# Reading the interface between a minibinder and ribosomal protein L30

A small, polar serine sat among the hydrophobic side chains of the binding site, with lysines and arginines around them. It belonged to the target, bacterial 50S ribosomal protein L30, a component of the large ribosomal subunit.

Target sequence: MSEAKKPVKTIRIQYYRSVIGHPKKHKIIVRSLGLTKLNQIVERPDHPAIRGMVAKVPHLVRILEDEPKA

Starting minibinder, 94 residues: QDFQELTLLLLKELLREEGVTDPRFVNAIEEFRDAIMESTMPDEAERRANRAIRKARELKERYRGKASEIAELIEAFFRVFLIITKAELIAANQ

Backbone model:
Amino acid sequence: MSEAKKPVKTIRIQYYRSVIGHPKKHKIIVRSLGLTKLNQIVERPDHPAIRGMVAKVPHLVRILEDEPKA
Amino acid sequence: QDFQELTLLLLKELLREEGVTDPRFVNAIEEFRDAIMESTMPDEAERRANRAIRKARELKERYRGKASEIAELIEAFFRVFLIITKAELIAANQ
Repeated sequence: MSEAKKPVKTIRIQYYRSVIGHPKKHKIIVRSLGLTKLNQIVERPDHPAIRGMVAKVPHLVRILEDEPKA
Repeated sequence: QDFQELTLLLLKELLREEGVTDPRFVNAIEEFRDAIMESTMPDEAERRANRAIRKARELKERYRGKASEIAELIEAFFRVFLIITKAELIAANQ
């Protein structure tokens, strides 16, 4: 049974494709999510503004929908 | 976490590269940085950061073209960073 004490829901965001060869604007967007290394995964609050930022660069970052833990 | 400060620095560089010289852009960025770096309570951070967010929105509406696009980008980053900072401050108060 999971504890429902987490005060803020989160999403997992993965930097799955390199910004190399893409406009600087896209590099700034990836960095703004705290992503610096290819394949890095970060947790961020699940909020429309964050999902909207990810949606600006769907070819570089993606949201990992929660699934059974390995 | 210095990724927010790095991002704000990169935004200032983008302003220079695109020839956006109105000091209100950099002033909004620095006001936002101070809000998230100095605040220890989520309500304080939000109140202070919202001033910078409002200034970025006003710049977006004041300008056309590239400057307006950059102001819109700045506003979007401010909103994302405030959300992350509030979540961190809420957790720290638990």

Every binding outcome came from a predicted interface, so structures and outcomes alike were computed, not measured.

The starting binder met the target with helices 1 and 4. On helix 1, F3 and T7 lay against that serine, target S32, while L10, L11 and L14 gathered around target I28. Helix 4 ran from target K25 and I29, past S32 and M53, toward R44, P45 and H47. Each design below was made from the baseline, meaning the best design up to that point, and compared with it. All mutations were in the binder.

## 1. L73E

With the mutation L73E, the binder was predicted to bind about as strongly as the baseline. On helix 4, leucine had rested against target K25 and I29. Glutamate replaced that packing with a salt bridge to K25, and binder E17 and V80 also lost some packing. The new charge pair may have roughly repaid those losses. The starting design remained the baseline.

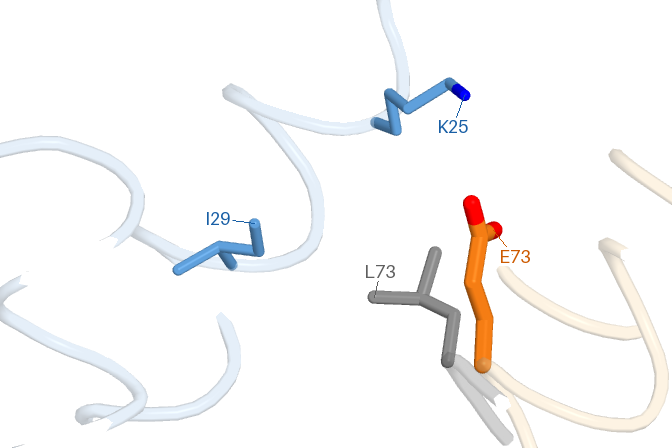
L73E beside target K25 and I29, with the old side chain in gray, the new one in orange and target residues in blue. Here and below, any dashes link polar atoms that lie close in one sampled model; the text counts only contacts that most of the models share.

## 2. V80Y and I84R

Swapping in V80Y and I84R gave a weaker predicted binder. On helix 4, V80 had contacted target A49, I50 and M53, and I84 had leaned on target R44. Neither replacement could be placed reliably. Crowding by tyrosine and repulsion between arginines were both plausible, but no contacts established either, and the mutations were dropped together.

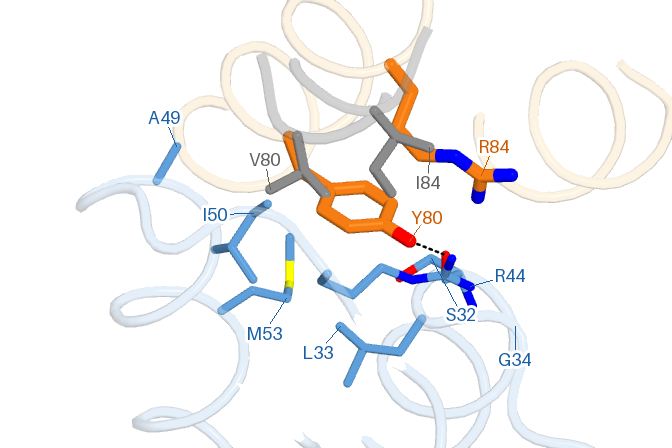
V80Y and I84R, with target residues including R44, A49, I50 and M53.

## 3. E17D

Checked in silico, E17D looked like a wash. Glutamate on helix 1 had both lain against target K24 and formed a salt bridge with it. The shorter aspartate kept only the bridge, suggesting that charge mattered more here than packing. The baseline retained E17.

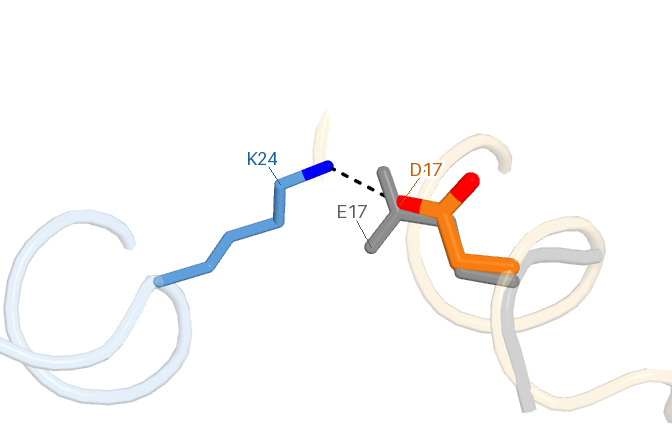
E17D beside target K24.

## 4. E17Q and A76V

Introducing E17Q and A76V lowered the predicted affinity. Glutamine still touched target K24, but a hydrogen bond replaced the salt bridge. On helix 4, alanine had only grazed target M53, whereas valine settled against M53 and K56. Losing the charge pair could explain the decline, although the two effects could not be separated. Neither mutation was kept.

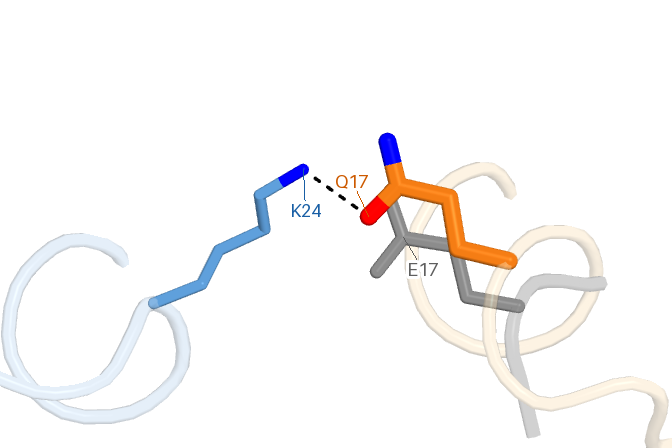
E17Q beside target K24.

## 5. A76D

Once mutated by A76D, the binder was expected to bind more strongly. Where alanine had scarcely reached target M53, aspartate lay against target K56 and formed a salt bridge. The gain probably came from giving a nearly idle position a charge complementary to its neighbour. This design became the baseline.

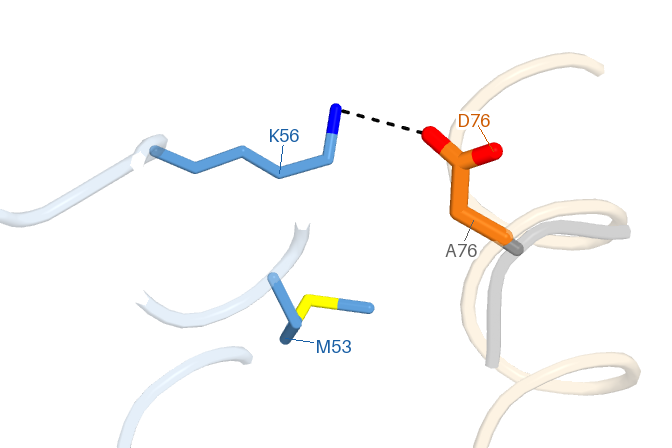
A76D with target M53 and K56.

## 6. E17L

With E17L swapped in, the binder ended up far weaker in the prediction. Leucine made nonpolar contact with target K24 but could not replace the salt bridge. Touching the lysine's hydrocarbon stem was apparently a poor substitute for pairing with its charged tip, and E17 stayed.

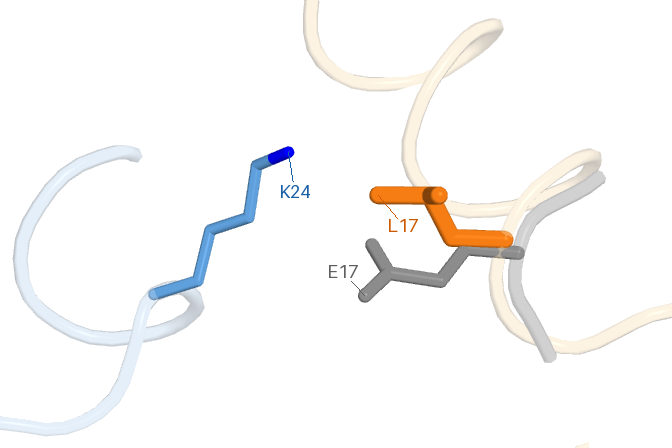
E17L beside target K24.

## 7. E17M

In silico, E17M looked like a downgrade. Methionine also traded the salt bridge to target K24 for packing, while binder T7 gained a hydrogen bond to the backbone of target R31. Like the leucine result, this pointed to a need for negative charge at position 17. The baseline was unchanged.

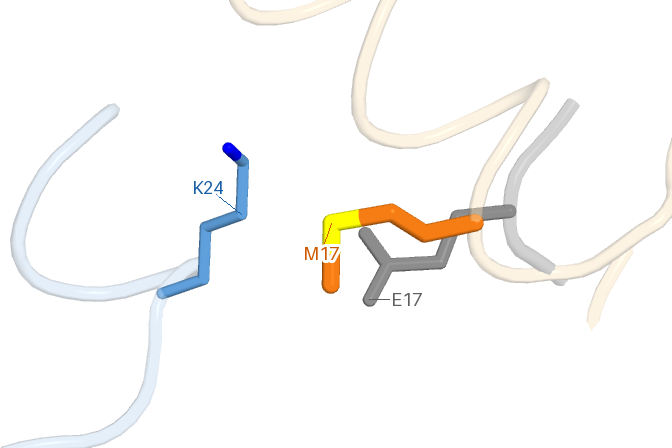
E17M beside target K24.

## 8. L6W

Introducing L6W reduced the computed affinity. Leucine on helix 1 had only brushed target R31, and tryptophan found no lasting contact with the target. The larger side chain therefore added no interface, though the contacts did not explain why it did harm. It was not kept.

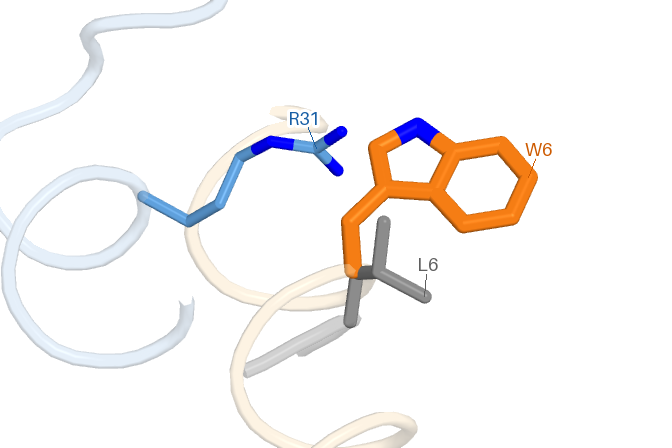
L6W beside target R31.

## 9. I83L

When the binder carried I83L, it was predicted to bind far less strongly. Isoleucine on helix 4 had nestled against target P45, H47 and I50, while leucine held only H47. These side chains are the same size but branch at different carbons, so the penalty suggested a demand for shape as well as hydrophobicity. I83 stayed.

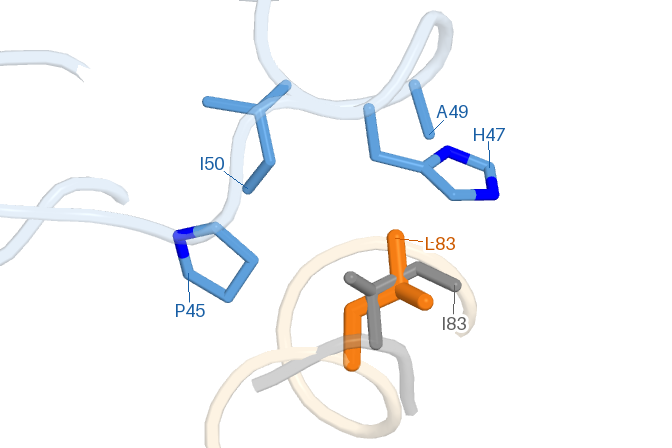
I83L with target P45, H47, A49 and I50.

## 10. F77R

Swapping in F77R left a far weaker modelled binder. Phenylalanine on helix 4 had covered target I28, I29, S32 and M53. Arginine retained I28 and M53 and hydrogen-bonded to S32, but lost I29. Binder L14 and V80 also parted from target I28 and I50, respectively, although binder T7 gained a hydrogen bond to the target backbone. Placing a charge on this largely nonpolar patch was probably costly, and the mutation was discarded.

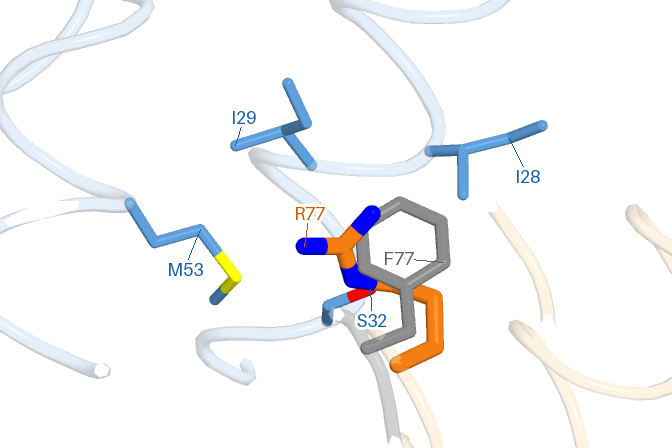
F77R with target I28, I29, S32 and M53.

## 11. L73I

Checked computationally, L73I came out as a downgrade. Leucine had reached target K25 and I29, but isoleucine merely skimmed K25. Read alongside L73E, this suggested that the position needed a real hold on the target, through either packing or a salt bridge. The baseline kept L73.

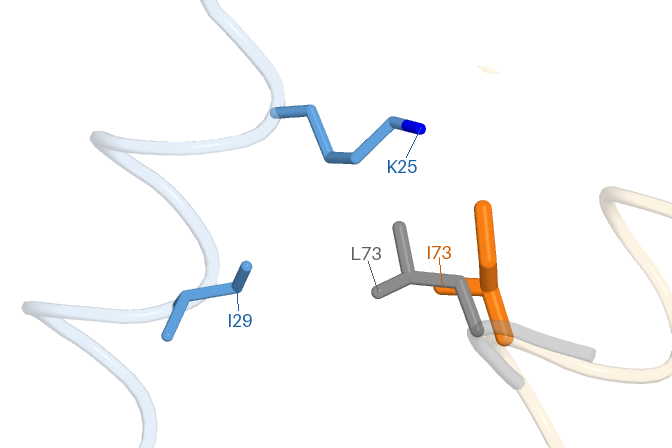
L73I with target K25 and I29.

## 12. F3H

Introducing F3H lowered the expected affinity. Near the start of helix 1, phenylalanine had spread over target S32, L33, G34 and R44. Histidine touched only G34, perhaps because its smaller, more polar ring covered this surface poorly. F3 was retained.

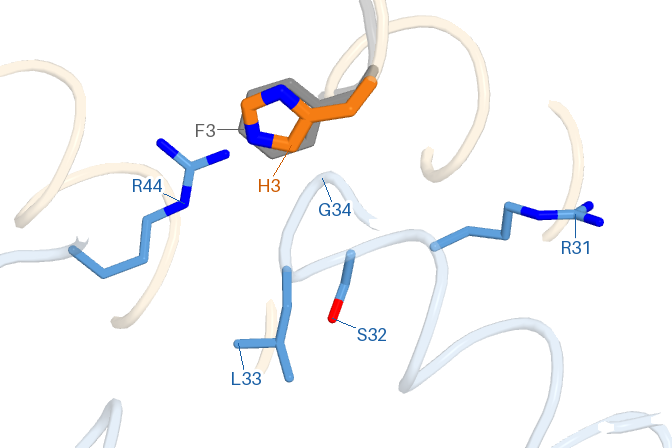
F3H with target R31, S32, L33, G34 and R44.

## 13. I83M

With I83M, the binder was predicted to hold the target far less strongly. Isoleucine had fitted against target P45, H47 and I50, whereas the placement of methionine was too uncertain to interpret. The outcome was consistent with a preference for isoleucine's compact, branched shape, and the baseline stood.

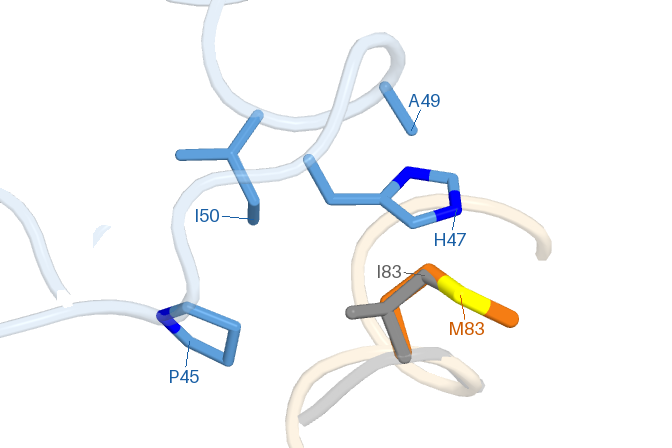
I83M with target P45, H47, A49 and I50.

## 14. F3N and I84K

Swapping in F3N and I84K produced a far weaker binder in the model. Asparagine exchanged the ring's broad packing for a hydrogen bond to the backbone of target R31. Lysine lost isoleucine's contact with target R44 and found no stable partner.

Elsewhere, binder T7 slipped from target S32, and binder F77 from target I28 and I29. Binder E69 and E72 gained salt bridges to target K25 and K56, respectively, and binder L14 reached target K24. These gains apparently could not offset the lost packing. Neither mutation could be blamed alone, and both were dropped.

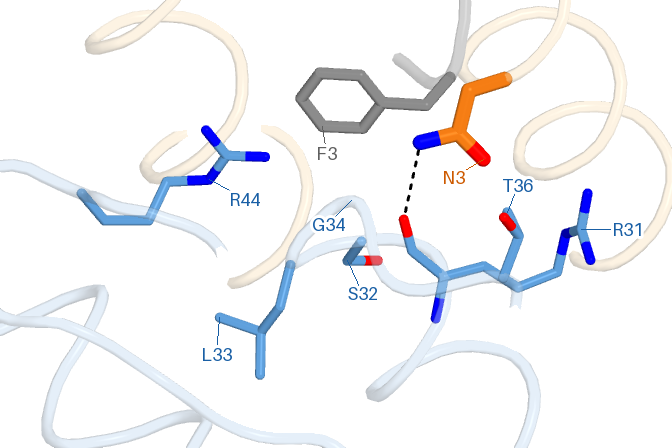
F3N with target residues including R31, S32, L33, G34 and R44.

## 15. L6D and F81L

Checked in silico, L6D with F81L looked like a large upgrade. Where L6 had hardly met target R31, aspartate lay against it and formed a salt bridge. On helix 4, leucine preserved the contact that F81 had made with target S32. Binder L10 also gained target K27, while binder V80 lost target I50.

The new charge pair offered the most visible explanation, but neither mutation was tested alone, so the credit belonged to the pair. Both joined A76D in the baseline.

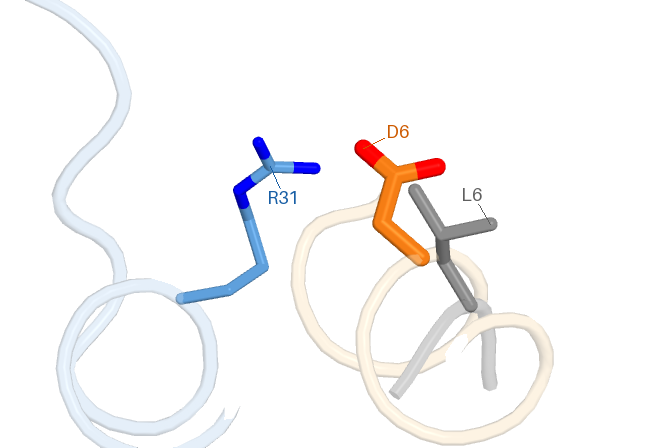
L6D beside target R31.

## 16. F77V

Introducing F77V raised the predicted affinity. Valine kept target S32 but gave up I28, I29 and M53. Around it, binder L73 gained contact with target I28 and I29, and binder F3 with target R31. Binder T7 lost a hydrogen bond to the backbone of target S32, and binder V80 lost target A49.

A smaller side chain may have let its neighbours settle against the target while, unlike arginine, keeping the patch nonpolar. F77V was carried into the baseline.

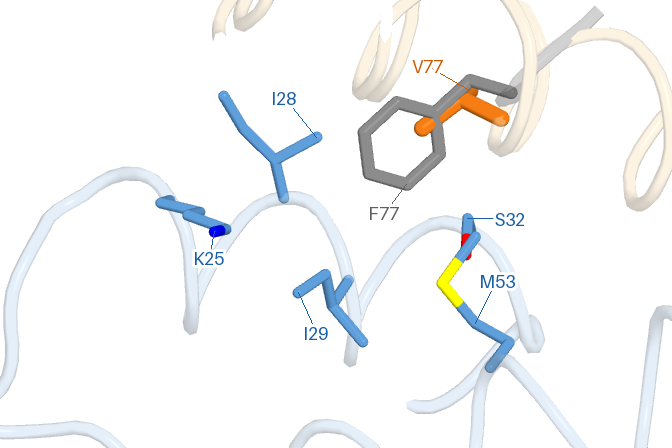
F77V with target K25, I28, I29, S32 and M53.

## 17. A91D

Mutated by A91D, the binder was expected to bind about as strongly as before. Neither alanine nor aspartate, near the end of helix 4, made a persistent contact with the target. An added negative charge seemed to bring little without a steady partner, and it was not carried forward.

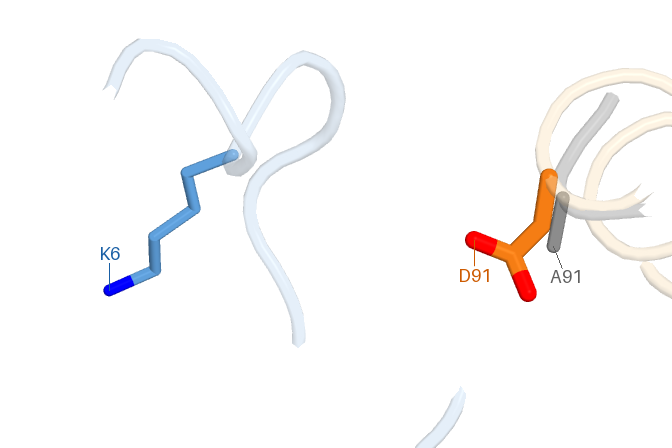
A91D with target K6.

## 18. E17D

Swapping E17D into the current baseline left predicted binding about the same. As in design 3, aspartate gave up packing against target K24 but preserved the salt bridge. Either acidic side chain appeared to serve in both backgrounds, and E17 stayed.

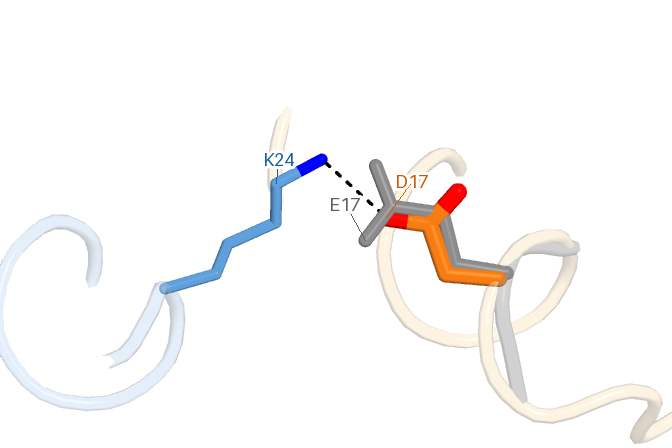
E17D beside target K24.

## What the target wanted from a binder

The best design overall was design 16, which carried L6D, A76D, F77V and F81L. It was predicted to bind far more strongly than the start, and its interface was modelled with confidence.

Final sequence: QDFQEDTLLLLKELLREEGVTDPRFVNAIEEFRDAIMESTMPDEAERRANRAIRKARELKERYRGKASEIAELIEDVFRVLLIITKAELIAANQ

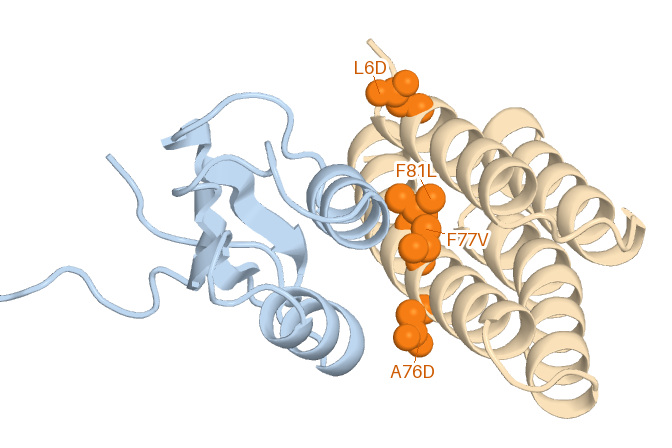
The whole final complex, with the target in pale blue, the binder in pale orange and the side chains that differed from the start as orange spheres.

The predictions favored acidic side chains placed where they could pair with the target's basic residues. Binder D6 met target R31, D76 met target K56, and E13 and E17 met target K24. Position 17 accepted either glutamate or aspartate, but fared worse with nonpolar replacements. Negative charge brought no clear gain when it lacked a partner, as at 91, or displaced useful packing, as at 73.

Between those salt bridges, the predictions favored well-fitted hydrophobic side chains. On the binder, these were phenylalanine at 3, leucine at 73, a small valine at 77 and, especially, isoleucine at 83 against target P45, H47 and I50. Binder L10, L11 and L14 covered target I28 but were never varied. V80, L81 and I84 completed the binder's nonpolar face, though their positions were tested only in paired mutations.

The changes to avoid, according to the predictions, were removing the acid at 17, placing tryptophan at 6, putting positive charge into the nonpolar face, and treating leucine, isoleucine and methionine as interchangeable where shape appeared to matter.